# Single swaps in a minibinder against a nuclear transport factor 2 family protein

The starting design was a 63-residue minibinder with two helices, and it had no reliably predicted position on its target, a nuclear transport factor 2 family protein from Pseudomonadota.

Target sequence: MYRRSLLAPLLLALAFTLSACGKADPQAQLEAAVQKLQDNLEAKDTSAVIDQLDAGFQAQDGLDRDWARKTMTLMFLRYASVKVIAVTRKSSIDPTAPQSGLTQAQVLVTGAQGLIPERAEPYSVKLEWRYVSDDWKLTRLSWD

Starting design: NLMKSKEELREIMEEMDASTEEELAGLEDEEEREELREEHAEFRRRFNEFVERVYAEAEAEQQ

Predicted starting complex, target first:
């Protein structure tokens, strides 16, 4: 029956995806956490971004998790759209401390009220991560 | 190490061009349309300058 032949390719595709959905190595998990952070920022999903932050999260100059929440709330209210364009993005795990990760990226951040973009701002960003309970949490953010 | 190719960056700029064209089509005031065109041109220039700088820095690091 031809419908059986259509199901066979679909079932094979599912088998491939289940095999590919096996537990990823820590490096792949870190890269996925970085991509998830970028996606959550562009979705303007404040709670999802905050969920990726460690309880002790610190930005530069003593800014903290509460600052991040307030800043995102104001930024997301100001802009109808937010884009984070990472031209380069490099993540690594400390070989002497396998629960510590580092991301360095060259990003262009832009926001628009309505569809009129404001001035795009370039940043060199540094993200520090910690692996806790099968998840990477952001512990530090700095930028130039 | 992830570095967006120039083709991927061109596609991103094209998506933003399309978004700007859509907004222009919805604006009735010619002064507002001209203002958006100027803002988009400035954004395109800054985008390209940033990309060129990042690529130049990446080449320098390989040396």
């Amino acid at each position: 029956m031809y419908r059986r032949s259509l199901l066979a390719p679909l079932l094979l595709a599912l088998a491939f995806t289940l095999s590919a959905c096996g537990k990823a190595d820590p490096q792949a998990q870190l890269e996925a956490a970085v991509q998830k952070l970028q996606d959550n920022l562009e979705a303007k999903d404040t709670s999802a971004v905050i969920d990726q932050l460690d309880a002790g999260f610190q930005a530069q100059d003593g800014l903290d998790r509460d600052w991040a929440r307030k800043t995102m709330t104001l930024m997301f209210l100001r802009y109808a759209s937010v884009k984070v364009i990472a031209v380069t993005r490099k993540s690594s795990i400390d070989p002497t401390a396998p629960q510590s990760g580092l991301t360095q990226a060259q990003v262009l951040v832009t926001g628009a009220q309505g569809l009129i973009p404001e001035r795009a701002e370039p940043y060199s960003v540094k993200l520090e991560w910690r692996y806790v309970s099968d998840d990477w949490k952001l512990t530090r953010l700095s930028w130039d | 190490n992830l570095m967006k190719s120039k083709e991927e960056l061109r596609e991103i700029m094209e998506e933003m061009d399309a978004s700007t064209e859509e907004e222009l089509a919805g604006l009735e005031d010619e002064e507002e349309r001209e203002e958006l065109r100027e803002e988009h041109a400035e954004f395109r220039r800054r985008f390209n300058e940033f990309v060129e700088r990042v690529y130049a820095e990446a080449e320098a690091e390989q040396q």

All structures and effects described here are a structural model's predictions, plausible but untested by experiment. Each trial made one swap in the reference, meaning the best design up to that point, and was compared with it.

Trial 1. The swap K4L replaced a lysine in the binder's N-terminal loop, whose contacts could not be assigned in the unsettled starting design. It was predicted to diminish binding and was not kept. The leucine variant also lacked a dependable placement, so no contact explained the decline.

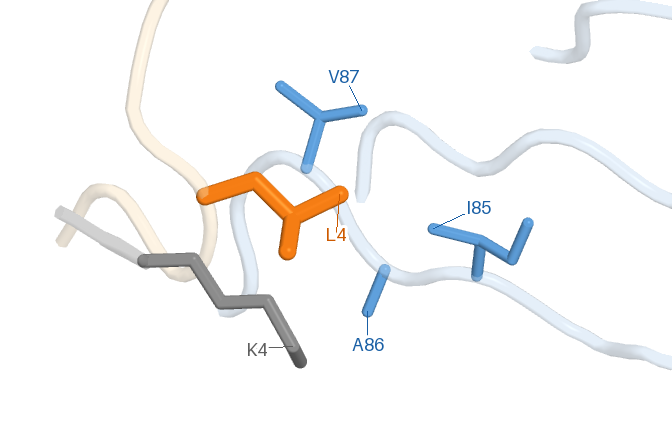
K4L with target I85, A86 and V87, showing the old side chain in gray, the new one in orange and target residues in blue. Here and below, any dashes link polar atoms that lie close in one sampled model; the text counts only contacts that most of the models share.

Trial 2. E39I put a branched hydrocarbon in place of a helix 2 glutamate that likewise had no assignable partner. Predicted binding was essentially unchanged, and the starting design remained the reference. I39 only grazed target I116, P117 and E118, probably too lightly to anchor the binder.

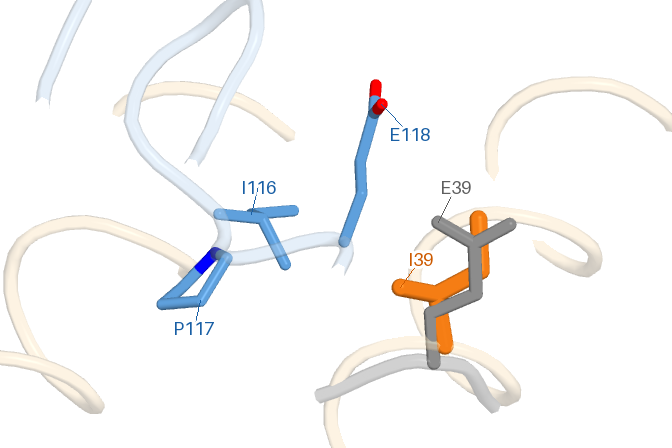
E39I with target I116, P117 and E118.

Trial 3. E39R reversed the charge of the same glutamate. This swap was predicted to boost binding greatly, and the variant became the reference. R39 donated a hydrogen bond to the backbone of I116, in a target loop. Since removing the acid with isoleucine had not helped, the gain probably came from arginine itself, which offers long reach, hydrogen-bond donors and a positive charge near target E118.

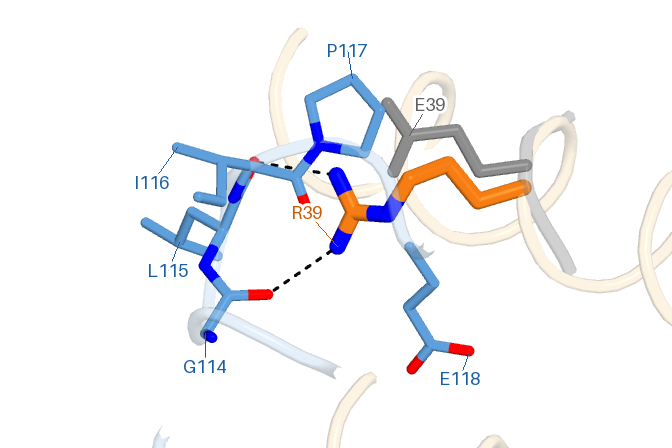
E39R with target G114, L115, I116, P117 and E118.

Trial 4. E32I changed a helix 2 glutamate that had no consistent contact with the target. It was computed to be strongly unfavorable and was dropped. I32 found no partner either, but binder R39 lost its hydrogen bond to target I116. The effect was presumably indirect, perhaps because a β-branched, nonpolar residue suited this stretch of helix poorly.

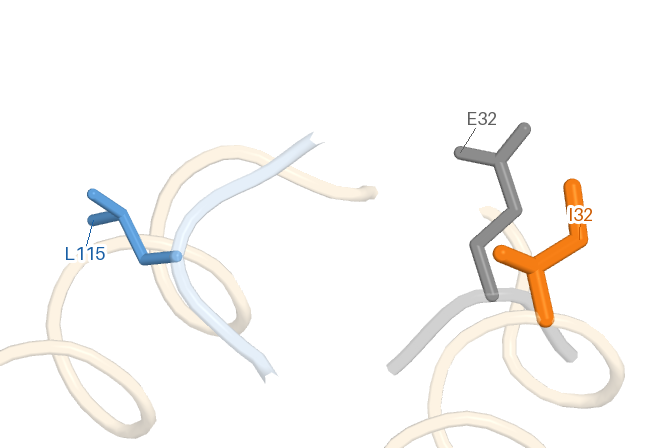
E32I with target L115.

Trial 5. R39W substituted tryptophan for the arginine that bonded to the backbone of target I116. The model predicted sharply diminished binding, so arginine stayed. The binder no longer had a well-defined position on the target. A rigid, uncharged indole apparently could not stand in for a flexible, positive side chain beside this loop.

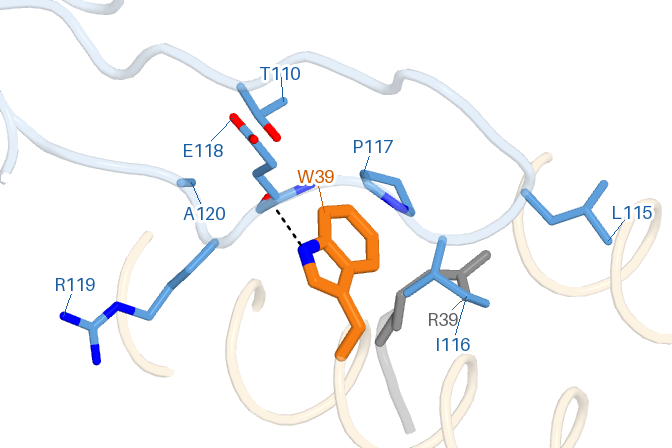
R39W with target T110, L115, I116, P117, E118, R119 and A120.

Trial 6. K4M altered the N-terminal loop, where K4 now formed a hydrogen bond to the backbone of target A86 and paired its own backbone with target V87. The computed effect was highly unfavorable, and the reference stood. With M4, the binder could not be placed reliably. Methionine has much of lysine's length but no amino group, suggesting that the bond to A86 helped fasten the loop to the target strand.

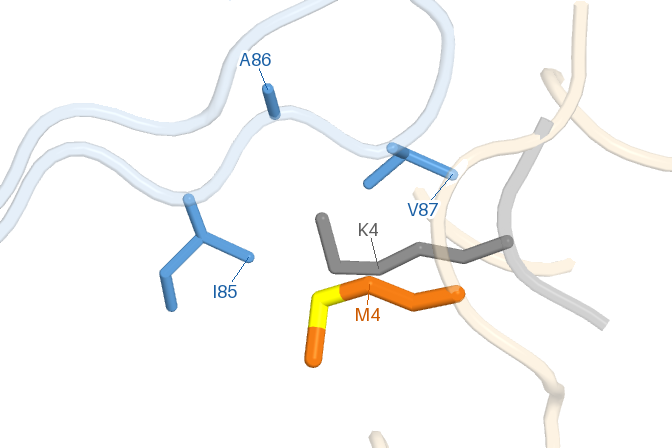
K4M with target I85, A86 and V87.

Trial 7. R53N shortened and neutralized a helix 2 residue that lightly brushed target P122. The swap was computed to be about neutral and was not carried forward. N53 made no lasting target contact, while binder H40 came to rest against target I116 and R39 lost its hydrogen bond there. Position 53 thus seemed peripheral, and that particular R39 bond seemed replaceable.

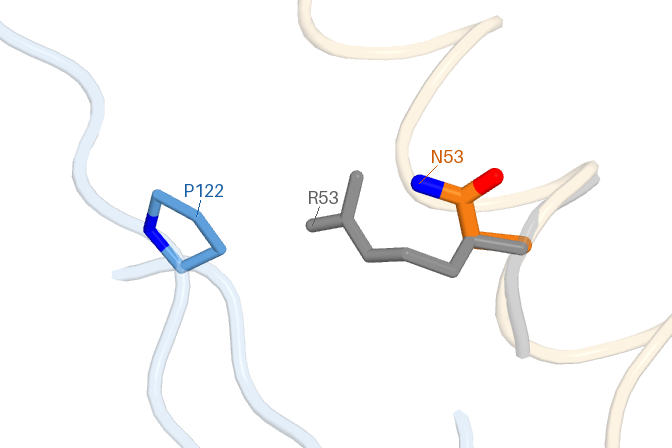
R53N with target P122.

Trial 8. V54T exchanged a methyl group for a hydroxyl in helix 2, where the valine lay against target V87 and Q106. Binding was predicted to diminish, and valine was retained. T54 touched the same residues, so the likely cost was chemical: a partly buried hydroxyl gives up water and is a poor match for the hydrocarbon side chain of V87.

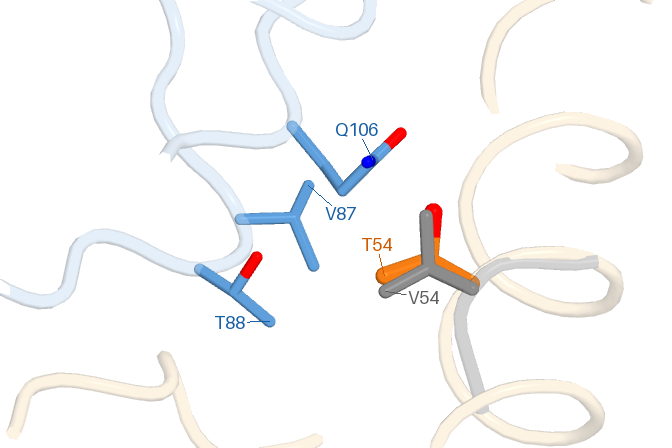
V54T with target V87, T88 and Q106.

Trial 9. F43W enlarged a helix 2 aromatic ring that rested on target L108 and A120. This was computed to be very unfavorable, leaving the reference as it was. The variant had no settled binding position. The larger indole may not have fitted the space between the helix and the target's strands.

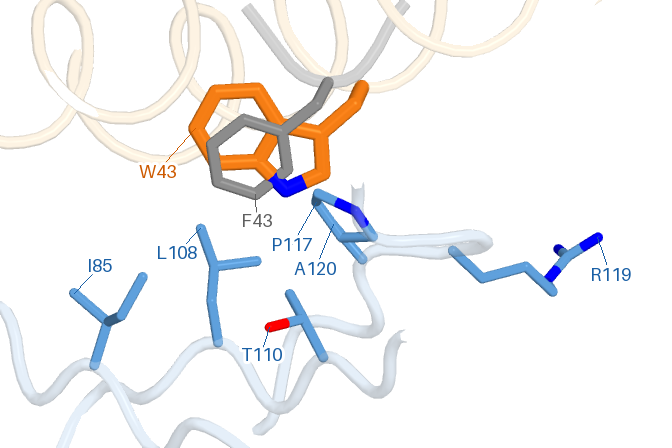
F43W with target I85, L108, T110, P117, R119 and A120.

Trial 10. L36A trimmed a helix 2 leucine with no persistent target contact. It was predicted to boost binding and joined E39R in the new reference. A36 only skimmed target I116, but E23 in binder helix 1 now lay against I116 and hydrogen-bonded to its backbone, while the R39 bond was lost. Removing bulk may have let the target loop settle closer to helix 1.

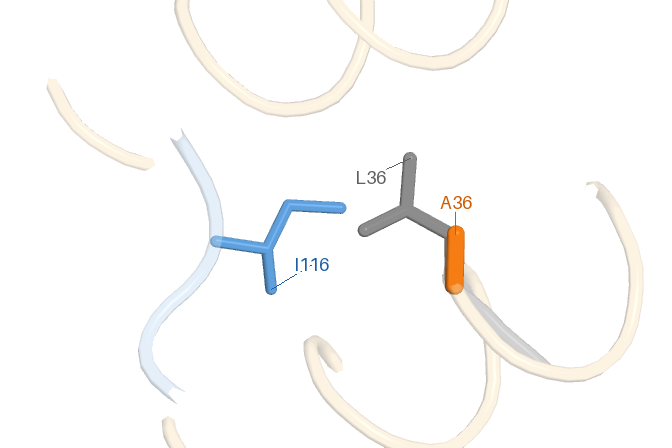
L36A with target I116.

Trial 11. L2N placed a polar residue in the N-terminal loop, where the leucine's backbone was hydrogen-bonded to that of target R89. Computed binding hardly moved, and leucine stayed. N2 preserved the bond, as would be expected of an interaction that uses no side-chain atoms.

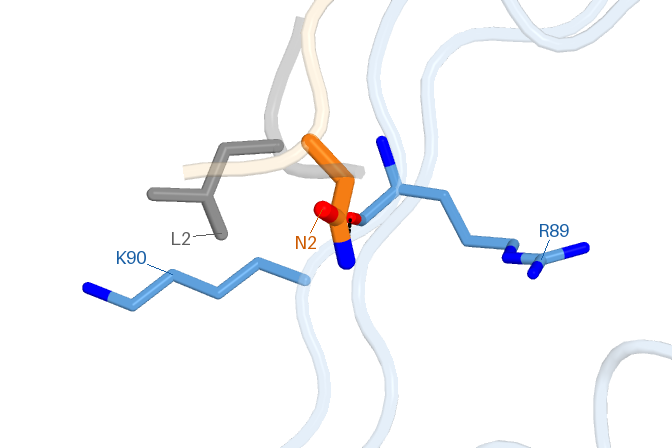
L2N with target R89 and K90.

Trial 12. K4L was tried on the current reference, in which K4 bonded to the backbones of target A86 and V87. It was predicted to diminish binding substantially and was discarded. L4 touched both residues and kept the main-chain bond to V87, but the bond to A86 disappeared. Binder E23 also lost its packing against target L115, as did binder F43 against target L108. As with methionine, a nonpolar side chain seemed unable to replace lysine's hydrogen-bond donor.

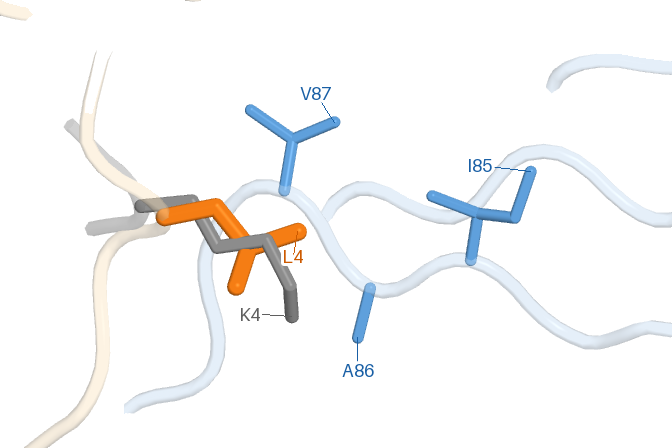
K4L with target I85, A86 and V87.

Trial 13. R46F introduced an aromatic ring where a helix 2 arginine hydrogen-bonded to the backbone of target A120. The swap was computed to be unfavorable, so R46 remained. F46 lay against target L108, A120 and P122, and binder R39 gained contact with target I116. However, the hydrogen bond was gone, along with the packing of binder E23 against L115 and binder F47 against L108. The new ring may have competed with F47 while giving up a polar anchor.

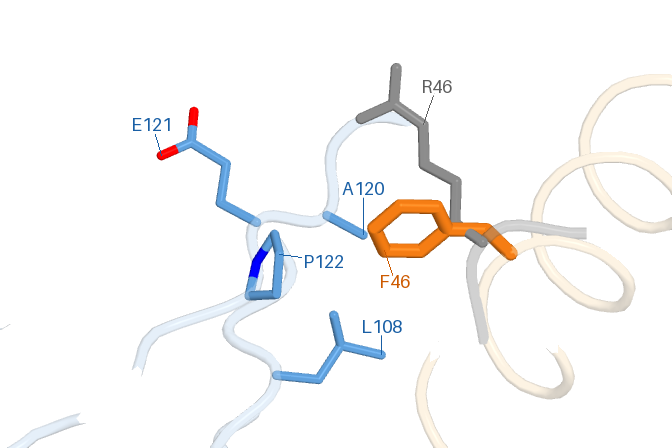
R46F with target L108, A120, E121 and P122.

Trial 14. T20A shortened a helix 1 threonine that sat against target I116. The computed effect was favorable, and the swap entered the reference alongside L36A and E39R. A20 still met I116, and binder M16 gained a contact with target K83. Alanine favors helices more than threonine does, and its small nonpolar side chain may also have allowed helix 1 a closer approach.

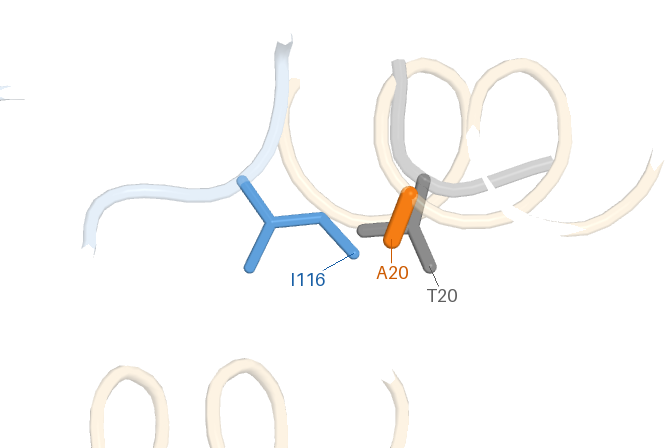
T20A with target I116.

Trial 15. L2N was repeated on this reference, where L2 made only glancing contact with target V87, T88 and R89. No appreciable change in binding was predicted, and the swap was not adopted. N2 formed a main-chain hydrogen bond with R89 and leaned on R89 and K90. These added contacts probably counted for little at a flexible chain end.

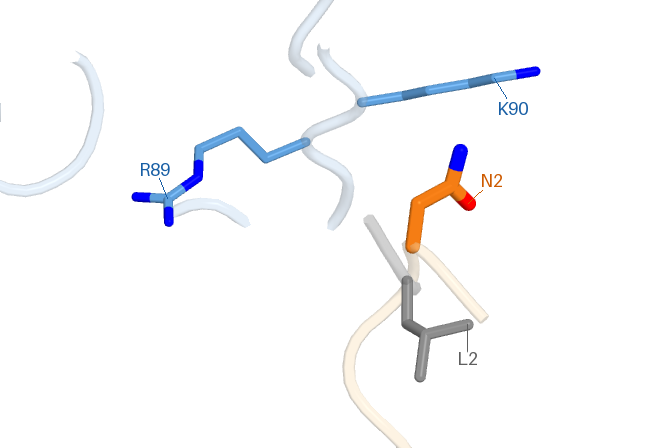
L2N with target R89 and K90.

Trial 16. K4E reversed the charge of the lysine that bonded to the backbones of target A86 and V87. It was predicted to diminish binding severely, and lysine was kept. E4 held no stable contact with the target. Binder M3 parted from target T88 and binder E57 lost its hydrogen bond to target Q106, although binder S19 gained contact with target L115. A carboxylate cannot donate a hydrogen bond to a backbone carbonyl, which may have released the N-terminal loop.

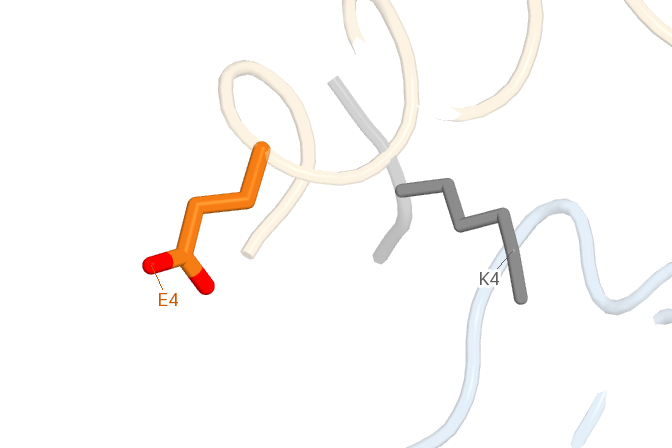
K4E with the old binder laid onto the new pose and no target residue close enough to be drawn.

The best design overall came from trial 14 and carried T20A, L36A and E39R. It was predicted to bind far better than the starting design, through a confidently modelled interface.

Final design: NLMKSKEELREIMEEMDASAEEELAGLEDEEEREEARERHAEFRRRFNEFVERVYAEAEAEQQ

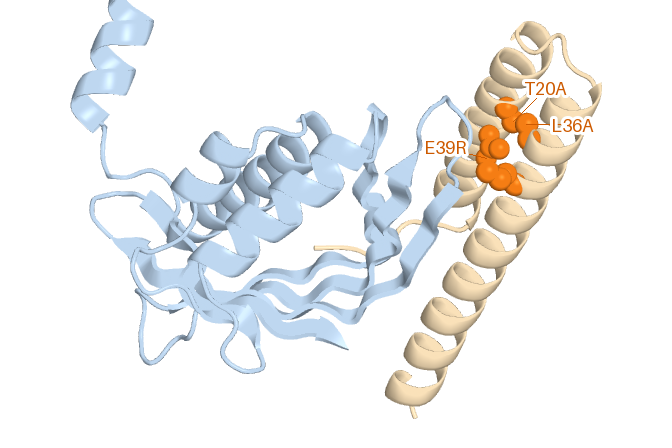
The whole final complex, with the target in pale blue, the binder in pale orange and the side chains changed by T20A, L36A and E39R as orange spheres.

Against this target, the predictions favored a binder that covered the strands with nonpolar side chains. In helix 2, F43 met target T110, P117 and A120, F47 met I85 and L108, F50 spanned V87, Q106, V107, L108 and P122, and V54 met V87 and Q106. From helix 1, L9 and I12 covered target V87 and I85, respectively. Only positions 43 and 54 in this group were varied, and the results argued against a larger ring at 43 or a hydroxyl at 54.

Around that core, the predictions favored long, positive side chains able to donate hydrogen bonds: lysine at 4 for the backbone of target A86, arginine at 46 for the backbone of A120, and arginine at 39, which ended up against target E118. Near the target's L115–I116 loop they favored small residues, alanine at 20 and 36, with binder E23 bonding to the loop backbone. Positions 2 and 53 tolerated asparagine without predicted benefit. The changes to avoid were nonpolar or acidic residues at 4 and 39, phenylalanine at 46, and isoleucine at 32, even though that position made no direct contact with the target.